# Fitting an antibody to a heavy-metal-associated domain

The binder covers a surface made of a helix end, an acidic loop, a strand of mixed charge and the nearby N-terminus. This surface belongs to a heavy-metal-associated domain-containing protein from Sphingobacterium sp., and the binder is an antibody Fv.

Target: MESKELQFKTNLNCAGCVSKVSADLNSVDGIREWHVDTTHADKILTVKSEGVSEEEIIEMIKKKGFRAFGL

Starting design: VH: EVQLVQSGAEVKKPGESLKISCKGSGYTFTKHFLGWVRQMPGKGLEWMGIIYPRKSNTRYSPSFQGQVTISADKSISTAYLQWSSLKASDTAMYYCARTKGGRREMVFWGQGTLVTVSS VL: DIVMTQSPDSLAVSLGERATINCKSSQSLVASISGRNYLAWYQQKPGQPPKLLIYWASERQSGVPDRFSGSGSGTDFTLTISSLQAEDVAVYYCQQRYDYPYTFGQGTKVEIK

Co-folded model of the target and the binder:
Amino acid sequence: MESKELQFKTNLNCAGCVSKVSADLNSVDGIREWHVDTTHADKILTVKSEGVSEEEIIEMIKKKGFRAFGL
Amino acid sequence: EVQLVQSGAEVKKPGESLKISCKGSGYTFTKHFLGWVRQMPGKGLEWMGIIYPRKSNTRYSPSFQGQVTISADKSISTAYLQWSSLKASDTAMYYCARTKGGRREMVFWGQGTLVTVSS
Amino acid sequence: DIVMTQSPDSLAVSLGERATINCKSSQSLVASISGRNYLAWYQQKPGQPPKLLIYWASERQSGVPDRFSGSGSGTDFTLTISSLQAEDVAVYYCQQRYDYPYTFGQGTKVEIK
């Protein structure tokens, strides 16, 4: 079983925005850990993924009204 | 309600095969890793390995690699722990658990399956 | 493998008194991406499966009484029962979930003095 580090450019501009996606990201077993650097210009979301695709993560972010683009 | 229901107790002789089961309900079986834990009589907990049912990916503790087989049948939401040739030292309680790093309310345990191997 | 060492192996505590259990890992459990400590505590009562008490070193699982608390970071962790109740007689295990294999400590038996 192999884990991958995935990074996304996002519009998660603040702690409040991050809190809106937090429960969903934390609910998925294959998302081992994650962090959003809201101080970065591109609001980089970093995910250690074990069996969860970039597309699945992008959809989770989109479902909450935000955007993510795989890097 | 998340439930993990394990198959019943087993009494076996050395050299026999065995397959015990863990049926998951109340959640999407293929979205969650499922682990197996051994507890020998009067001893502590030992992590044996996990499976990701969506892809049938497995990881074993080095102590159990080659000793047991972990598998799943996602069509019936069931995971399995299997021995091809039991030893007396396999006598233990075996738990399945939905275990994974870091998540609130993500660790659920089956009731356990007691396996007794004696001549 | 990450070795988890608990202390003491057993302890006897009077009802209403504080019980303290230590767990030490052979390497840091701090994840580089999330910054969390992947350390969990479990309670196992006689004849029952283990029950999750604490995850991420200090987060109490839903339904766990607030007399249970976890603390520590890196390699040194503590489970505290602030006021021991009769129903808290059990064996307590720490487990690291930082890296495979997800090893347990050897357990600490808590009894009423």

Every structure and outcome here comes from computation, not experiment. H: and L: mark the antibody's heavy and light chains, numbered sequentially, and target residues have no prefix. Each step mutates the running best, initially the starting design.

## Step 1: H:F33->L / H:R103->D / L:Y100->L

H:F33 touches M1, G30 and D29, L:Y100 hydrogen-bonds to E50, and H:R103 has no steady partner. How do two leucines and an aspartate compare?

Result: The variant is inferior by the score and is dropped. It cannot be placed confidently, possibly because leucine replaces neither an aromatic face nor a hydroxyl.

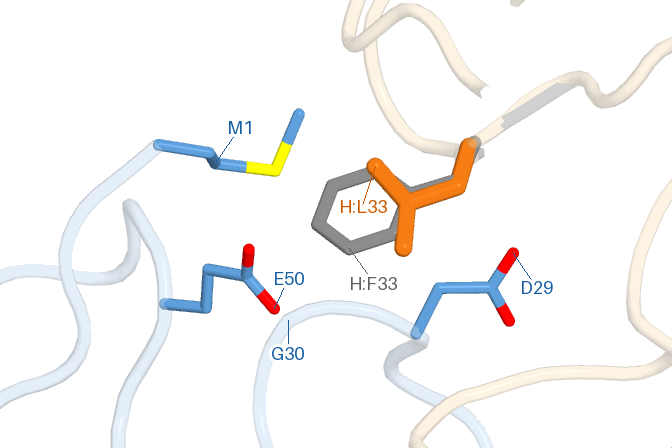
H:F33->L is overlaid on the earlier pose, with the old side chain gray, the new orange, and target residues M1, D29, G30 and E50 blue. These views use one predicted model apiece and draw its polar contacts as dashes; some don't hold up in repeat predictions, and the text doesn't count them.

## Step 2: H:T58->Y / H:R103->N / L:I33->P

H:T58 grazes M1 and H:R103 is unengaged. L:I33 nestles among E5, E33, W34, T46 and K48, its backbone hydrogen-bonding to E33. What follows from replacing them?

Result: Inferior by the score, this design is discarded. No reliable pose emerges; proline, rigid and lacking an amide hydrogen, may disrupt the backbone bonding.

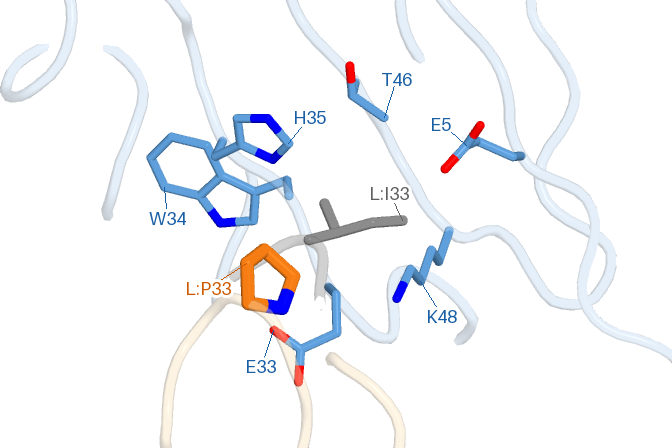
L:I33->P is shown among E5, E33, W34, H35, T46 and K48.

## Step 3: H:G102->I / H:M106->F / L:A31->G

Neither heavy-chain residue holds a steady contact, and L:A31 only brushes E33. What does a bulkier CDR-H3 do alongside a trimmed CDR-L1?

Result: The design is far superior by the score and becomes the running best. H:I102 pairs backbone to backbone with N26 and rests against N26, I31, R32 and E33. H:F106 stays unengaged and L:G31 remains marginal. Elsewhere, H:K55 gains a hydrogen bond to the G51 backbone as H:Y52 leaves G51. Isoleucine plausibly helps by covering the nonpolar parts of this patch, though its effect is not isolated.

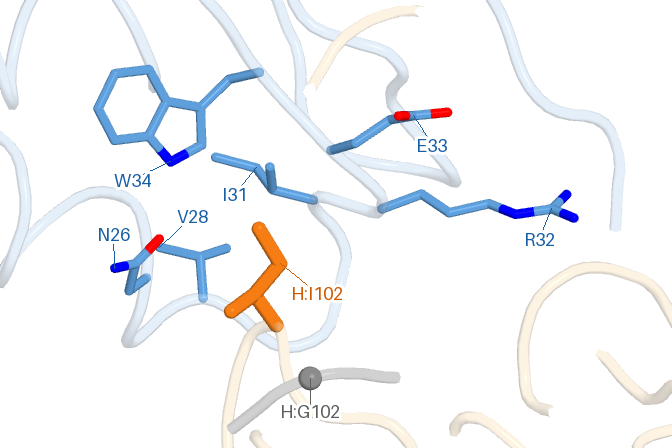
H:G102->I appears beside N26, I31, R32 and E33, with the old binder overlaid on the new pose.

## Step 4: H:G101->D / L:S32->N / L:Y100->N

The H:G101 backbone hydrogen-bonds to D29, L:S32 skims E33, and L:Y100 bonds to E50. How do these polar replacements fare?

Result: They are far inferior by the score and are not kept. The placement is uncertain, but aspartate could repel D29, and asparagine may fall short of E50.

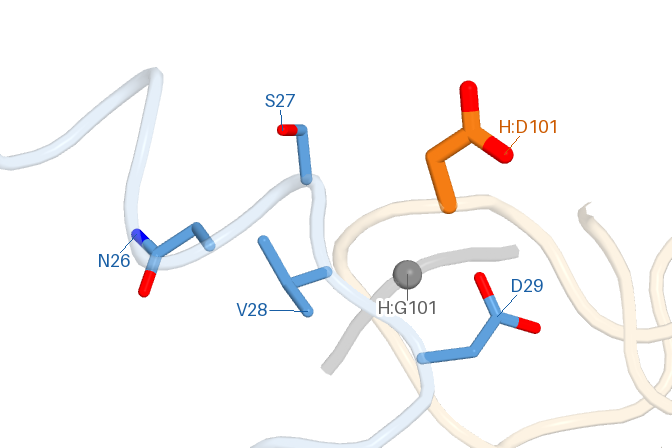
H:G101->D is overlaid on the earlier pose near N26, S27, V28 and D29.

## Step 5: H:F33->Y / H:I102->K / L:I33->K

H:F33 meets M1, D29 and G30. H:I102 covers N26 and I31 through E33, while L:I33 sits by W34 and T46. What happens with an added hydroxyl and two lysines?

Result: By the score, the variant is far inferior, so the running best stands. No dependable complex is predicted. Burying charges where isoleucines fit may be costly, even near acidic residues.

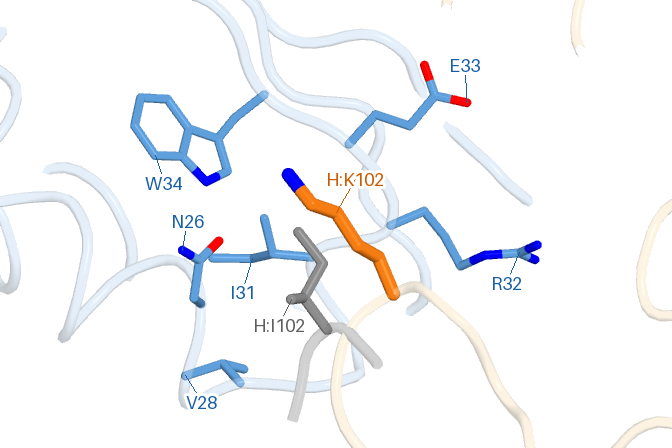
H:I102->K is shown with N26, I31, R32 and E33.

## Step 6: H:H32->D / H:K55->V / L:Y98->H

Hydrogen bonds link H:H32 to D29, H:K55 to the G51 backbone, and the L:Y98 backbone to R32. What comes of exchanging all three?

Result: This set is far inferior by the score and is rejected. Without a trustworthy pose, repulsion between H:D32 and D29 is only a plausible explanation.

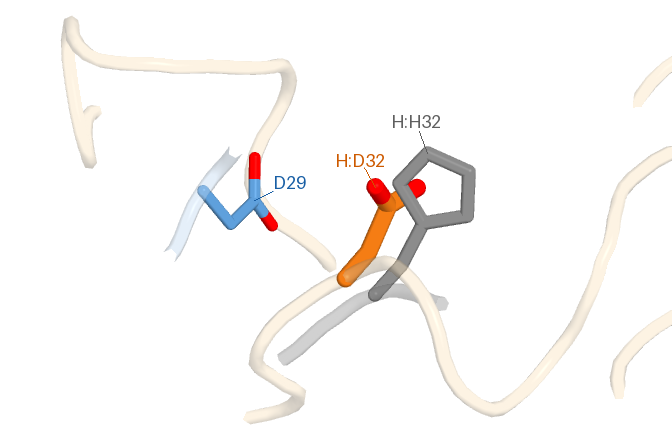
H:H32->D is shown beside D29.

## Step 7: H:G101->M / L:G31->L / L:S34->T

H:G101 bonds to D29, L:G31 grazes E33, and L:S34 hydrogen-bonds to E33 through both backbone and side chain. How do larger residues compare?

Result: They prove far inferior by the score and are dropped. The complex has no convincing arrangement, perhaps because bulk crowds the interface or the loops need glycine's flexibility.

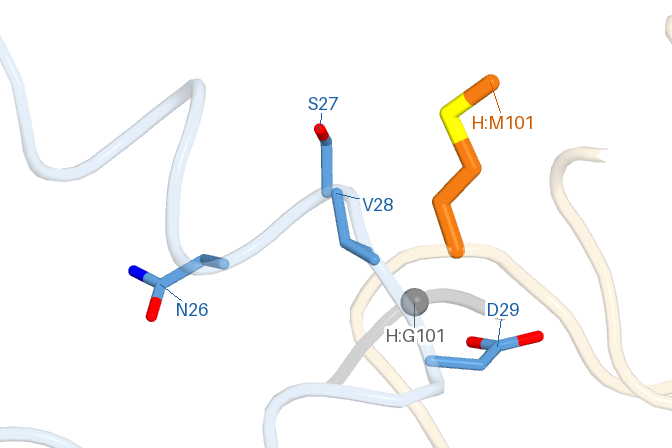
H:G101->M appears near N26, S27, V28 and D29.

## Step 8: H:R104->V / L:I33->V / L:Y98->R

H:R104 forms a salt bridge with E50 and bonds to the D29 backbone. L:I33 occupies its patch around W34, and the L:Y98 backbone bonds to R32. What do two valines and an arginine change?

Result: The design is about level by the score, and the running best stays. H:V104 leans on R32. L:V33 keeps E33, W34 and T46, including the backbone bond, while L:R98 approaches the like-charged K48. L:S32 gains a backbone bond to E33. Gains may offset losses, and the E50 salt bridge appears dispensable here.

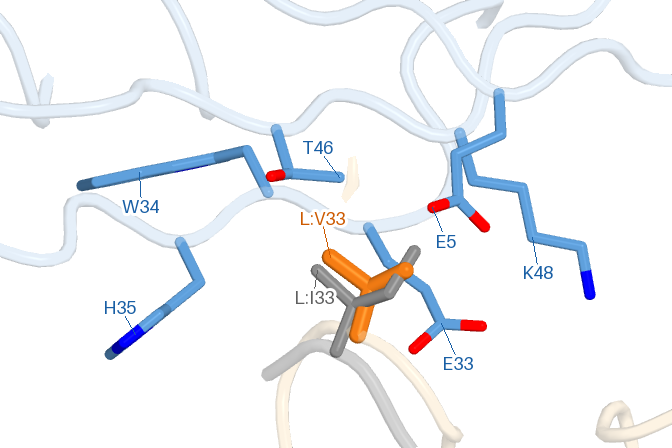
L:I33->V is drawn with E5, E33, W34, H35, T46 and K48.

## Step 9: H:F33->Y / H:R104->N / L:I33->K

H:F33 lies against M1, D29 and G30, H:R104 links D29 and E50, and L:I33 covers the W34 patch. How does this combination rank?

Result: Far inferior by the score, it is set aside with no credible pose. It shares H:F33->Y / L:I33->K with step 5, which casts suspicion on that pair without separating them.

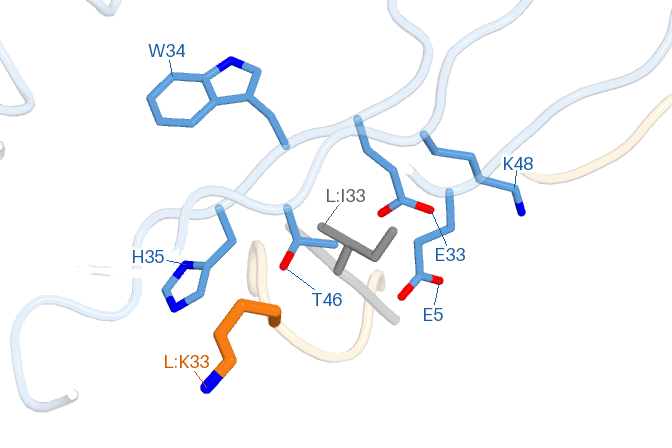
L:I33->K is overlaid on the earlier pose among E5, E33, W34, T46 and K48.

## Step 10: H:T99->K / H:K100->R / L:I33->M

H:T99 hydrogen-bonds to D29, H:K100 only just reaches it, and L:I33 contacts W34 and its neighbours. What do longer side chains bring?

Result: The running best remains, as the variant is far inferior by the score. Its pose is unresolved. Lysine may overshoot threonine's short bond, and methionine may fit less snugly than a branched residue.

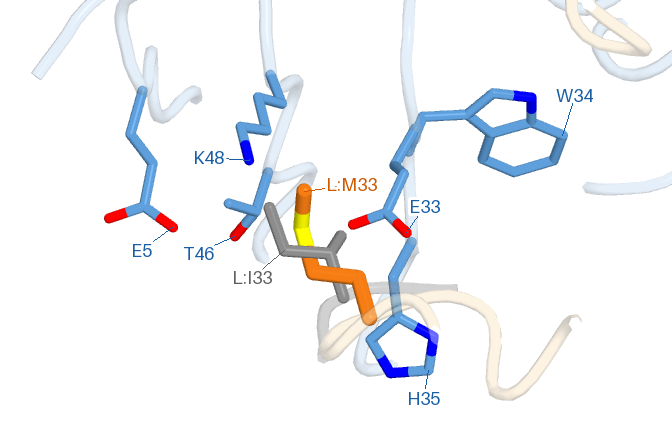
L:I33->M is shown against E5, E33, W34, T46 and K48.

## Step 11: H:H32->N / H:R54->S / L:S32->K

H:H32 hydrogen-bonds to D29, H:R54 forms a salt bridge with E56, and L:S32 brushes E33. Where do these mutations leave the design?

Result: It is far inferior by the score and is not retained. H:N32 touches D29 without the hydrogen bond, H:S54 loses E56, and H:K55 loses its G51 bond. These losses probably outweigh the new backbone bond from L:K32 to E33.

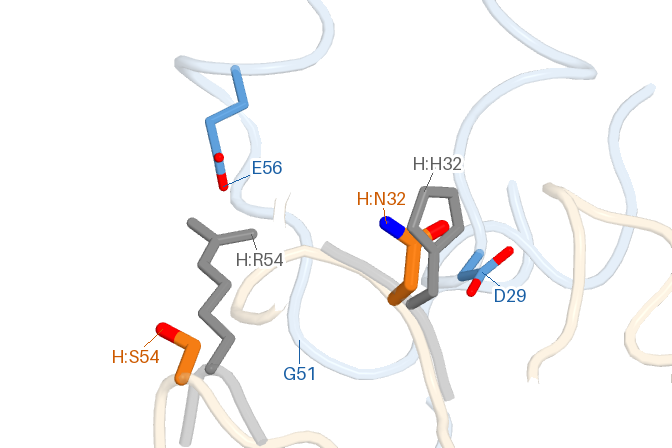
H:H32->N / H:R54->S are shown with D29, G51 and E56.

## Step 12: H:K31->S / H:R103->H / H:E105->A

H:K31 grazes D29, and the other two have no lasting contact. What is the effect of replacing these charged residues?

Result: Superior by the score, the variant becomes the running best. The mutated positions gain no contacts; L:S32 adds a backbone bond to E33, and H:K55 loses its bond to G51. The contacts do not clearly explain the improvement.

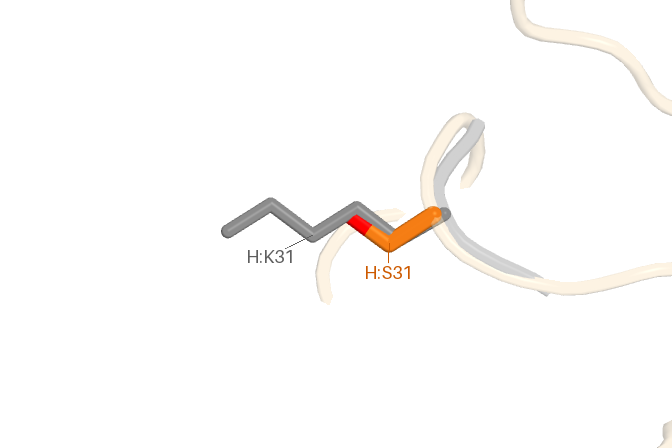
H:K31->S is shown with no target residue close enough to draw.

## Step 13: H:H32->K / H:R104->K / L:Y100->H

H:H32 bonds to D29, H:R104 contacts D29, R32 and E50, and L:Y100 bonds to E50. How do different hydrogen-bond donors perform?

Result: They are far inferior by the score and are discarded. H:K32 shifts its hydrogen bond to the S27 backbone, H:K104 trades the E50 salt bridge for one with D29, and L:H100 keeps E50. Despite new polar contacts elsewhere, H:I102 lifts away from I31, R32 and E33, which may be the main cost.

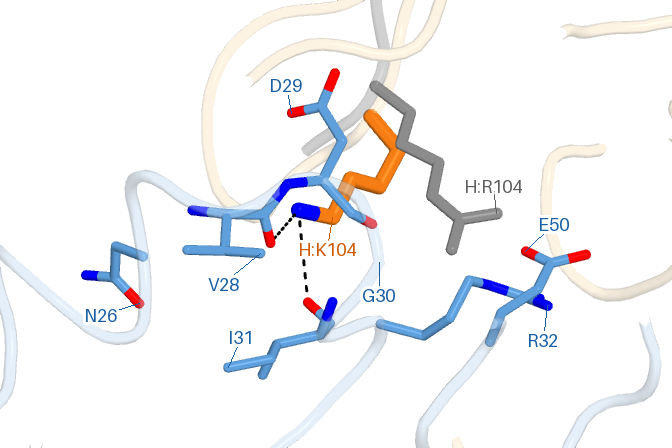
H:R104->K appears with V28, D29, I31, R32 and E50.

## Step 14: H:I102->G / H:H103->R / L:G31->A

H:I102 covers N26, I31, R32 and E33, H:H103 is unengaged, and L:G31 skims E33. What happens when the starting residues return?

Result: The reversal is far inferior by the score, leaving the running best unchanged. H:G102 keeps the N26 backbone bond but none of the packing. H:R104 also loses its bonds to D29 and E50, and L:S32 its bond to E33. This supports a role for the isoleucine side chain, although L:31 again changes with it.

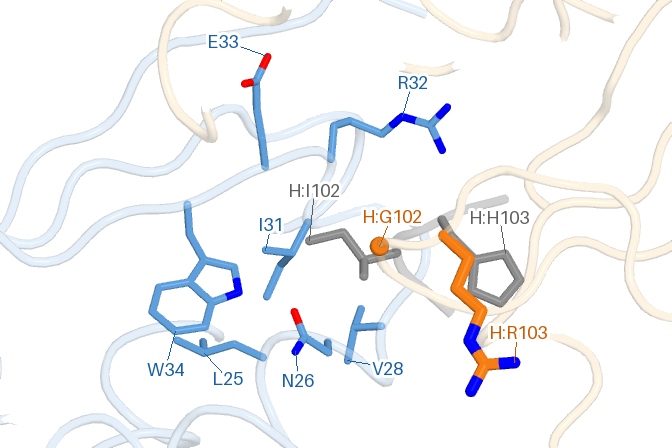
H:I102->G / H:H103->R are drawn near N26, I31, R32 and E33.

## Step 15: H:K55->D / L:Y38->A / L:Y102->D

H:K55 rests on G51, L:Y38 touches E33 and hydrogen-bonds to the R32 backbone, and L:Y102 grazes R32. How do two aspartates and an alanine fare?

Result: The design is superior by the score and takes over as the running best. None of the new residues holds a steady contact, and H:F33 loses its backbone bond to D29. However, L:Y100 and the L:R97 backbone now bond to R32, and H:I50 meets M1. Smaller side chains may let their neighbours settle closer.

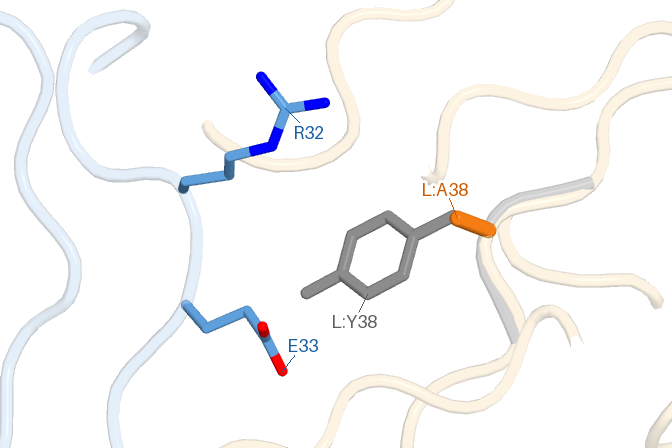
L:Y38->A is shown beside R32 and E33.

## Step 16: H:R54->H / H:R104->H / L:G31->K

H:R54 pairs with E56 and H:R104 with E50, and they bond to the G51 and D29 backbones respectively. L:G31 brushes E33. What do two histidines and a lysine do?

Result: By the score they are far inferior, and they are not kept. The histidines preserve the bonds to backbone, and H:H54 hydrogen-bonds to E56, but both salt bridges vanish. L:K31 lies against E33, while L:S32 loses its bond there. Mostly neutral histidine probably substitutes poorly for arginine, particularly opposite E56.

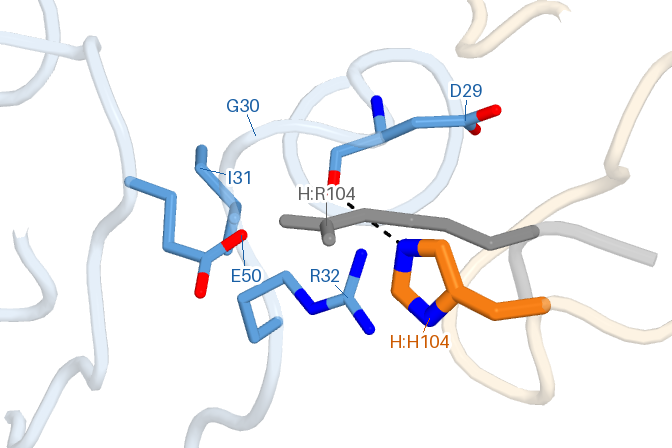
H:R104->H appears with D29, G30, I31, R32 and E50.

## The final design

The overall best comes from step 15 and is far superior to the start by the score, with a confidently predicted interface. It carries the mutations of steps 3, 12 and 15.

Final sequence: VH: EVQLVQSGAEVKKPGESLKISCKGSGYTFTSHFLGWVRQMPGKGLEWMGIIYPRDSNTRYSPSFQGQVTISADKSISTAYLQWSSLKASDTAMYYCARTKGIHRAFVFWGQGTLVTVSS VL: DIVMTQSPDSLAVSLGERATINCKSSQSLVGSISGRNALAWYQQKPGQPPKLLIYWASERQSGVPDRFSGSGSGTDFTLTISSLQAEDVAVYYCQQRYDYPDTFGQGTKVEIK

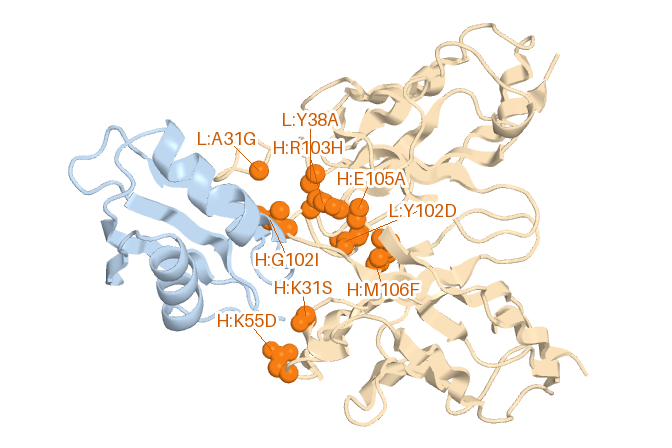
The final complex shows the target in pale blue and the binder in pale orange, with side chains changed from the start as orange spheres.

## What this target wants

The predictions favor branched hydrophobic residues on two patches: isoleucine at H:102 against N26 and I31 through E33, and isoleucine at L:33 against E33, W34 and T46, where valine seems tolerated. They also favor hydrogen bonds to D29 from H:H32, H:T99 and the H:G101 backbone, and to E33 from L:32 through L:34.

Aromatic H:F33 and L:Y100 cover M1, with the tyrosine also bonding to R32 and E50. The L:R97 and L:Y98 backbones hold R32. Arginine suits H:54 opposite E56, whereas the H:R104 salt bridge looks more negotiable.

Because the mutations come in groups, individual warnings remain inferences. The predictions argue against lysine on either hydrophobic patch, proline at L:33, enlarging H:G101, and acids beside D29. They accept smaller or acidic residues at the margins, so extra contacts alone are a poor guide to stronger predicted binding.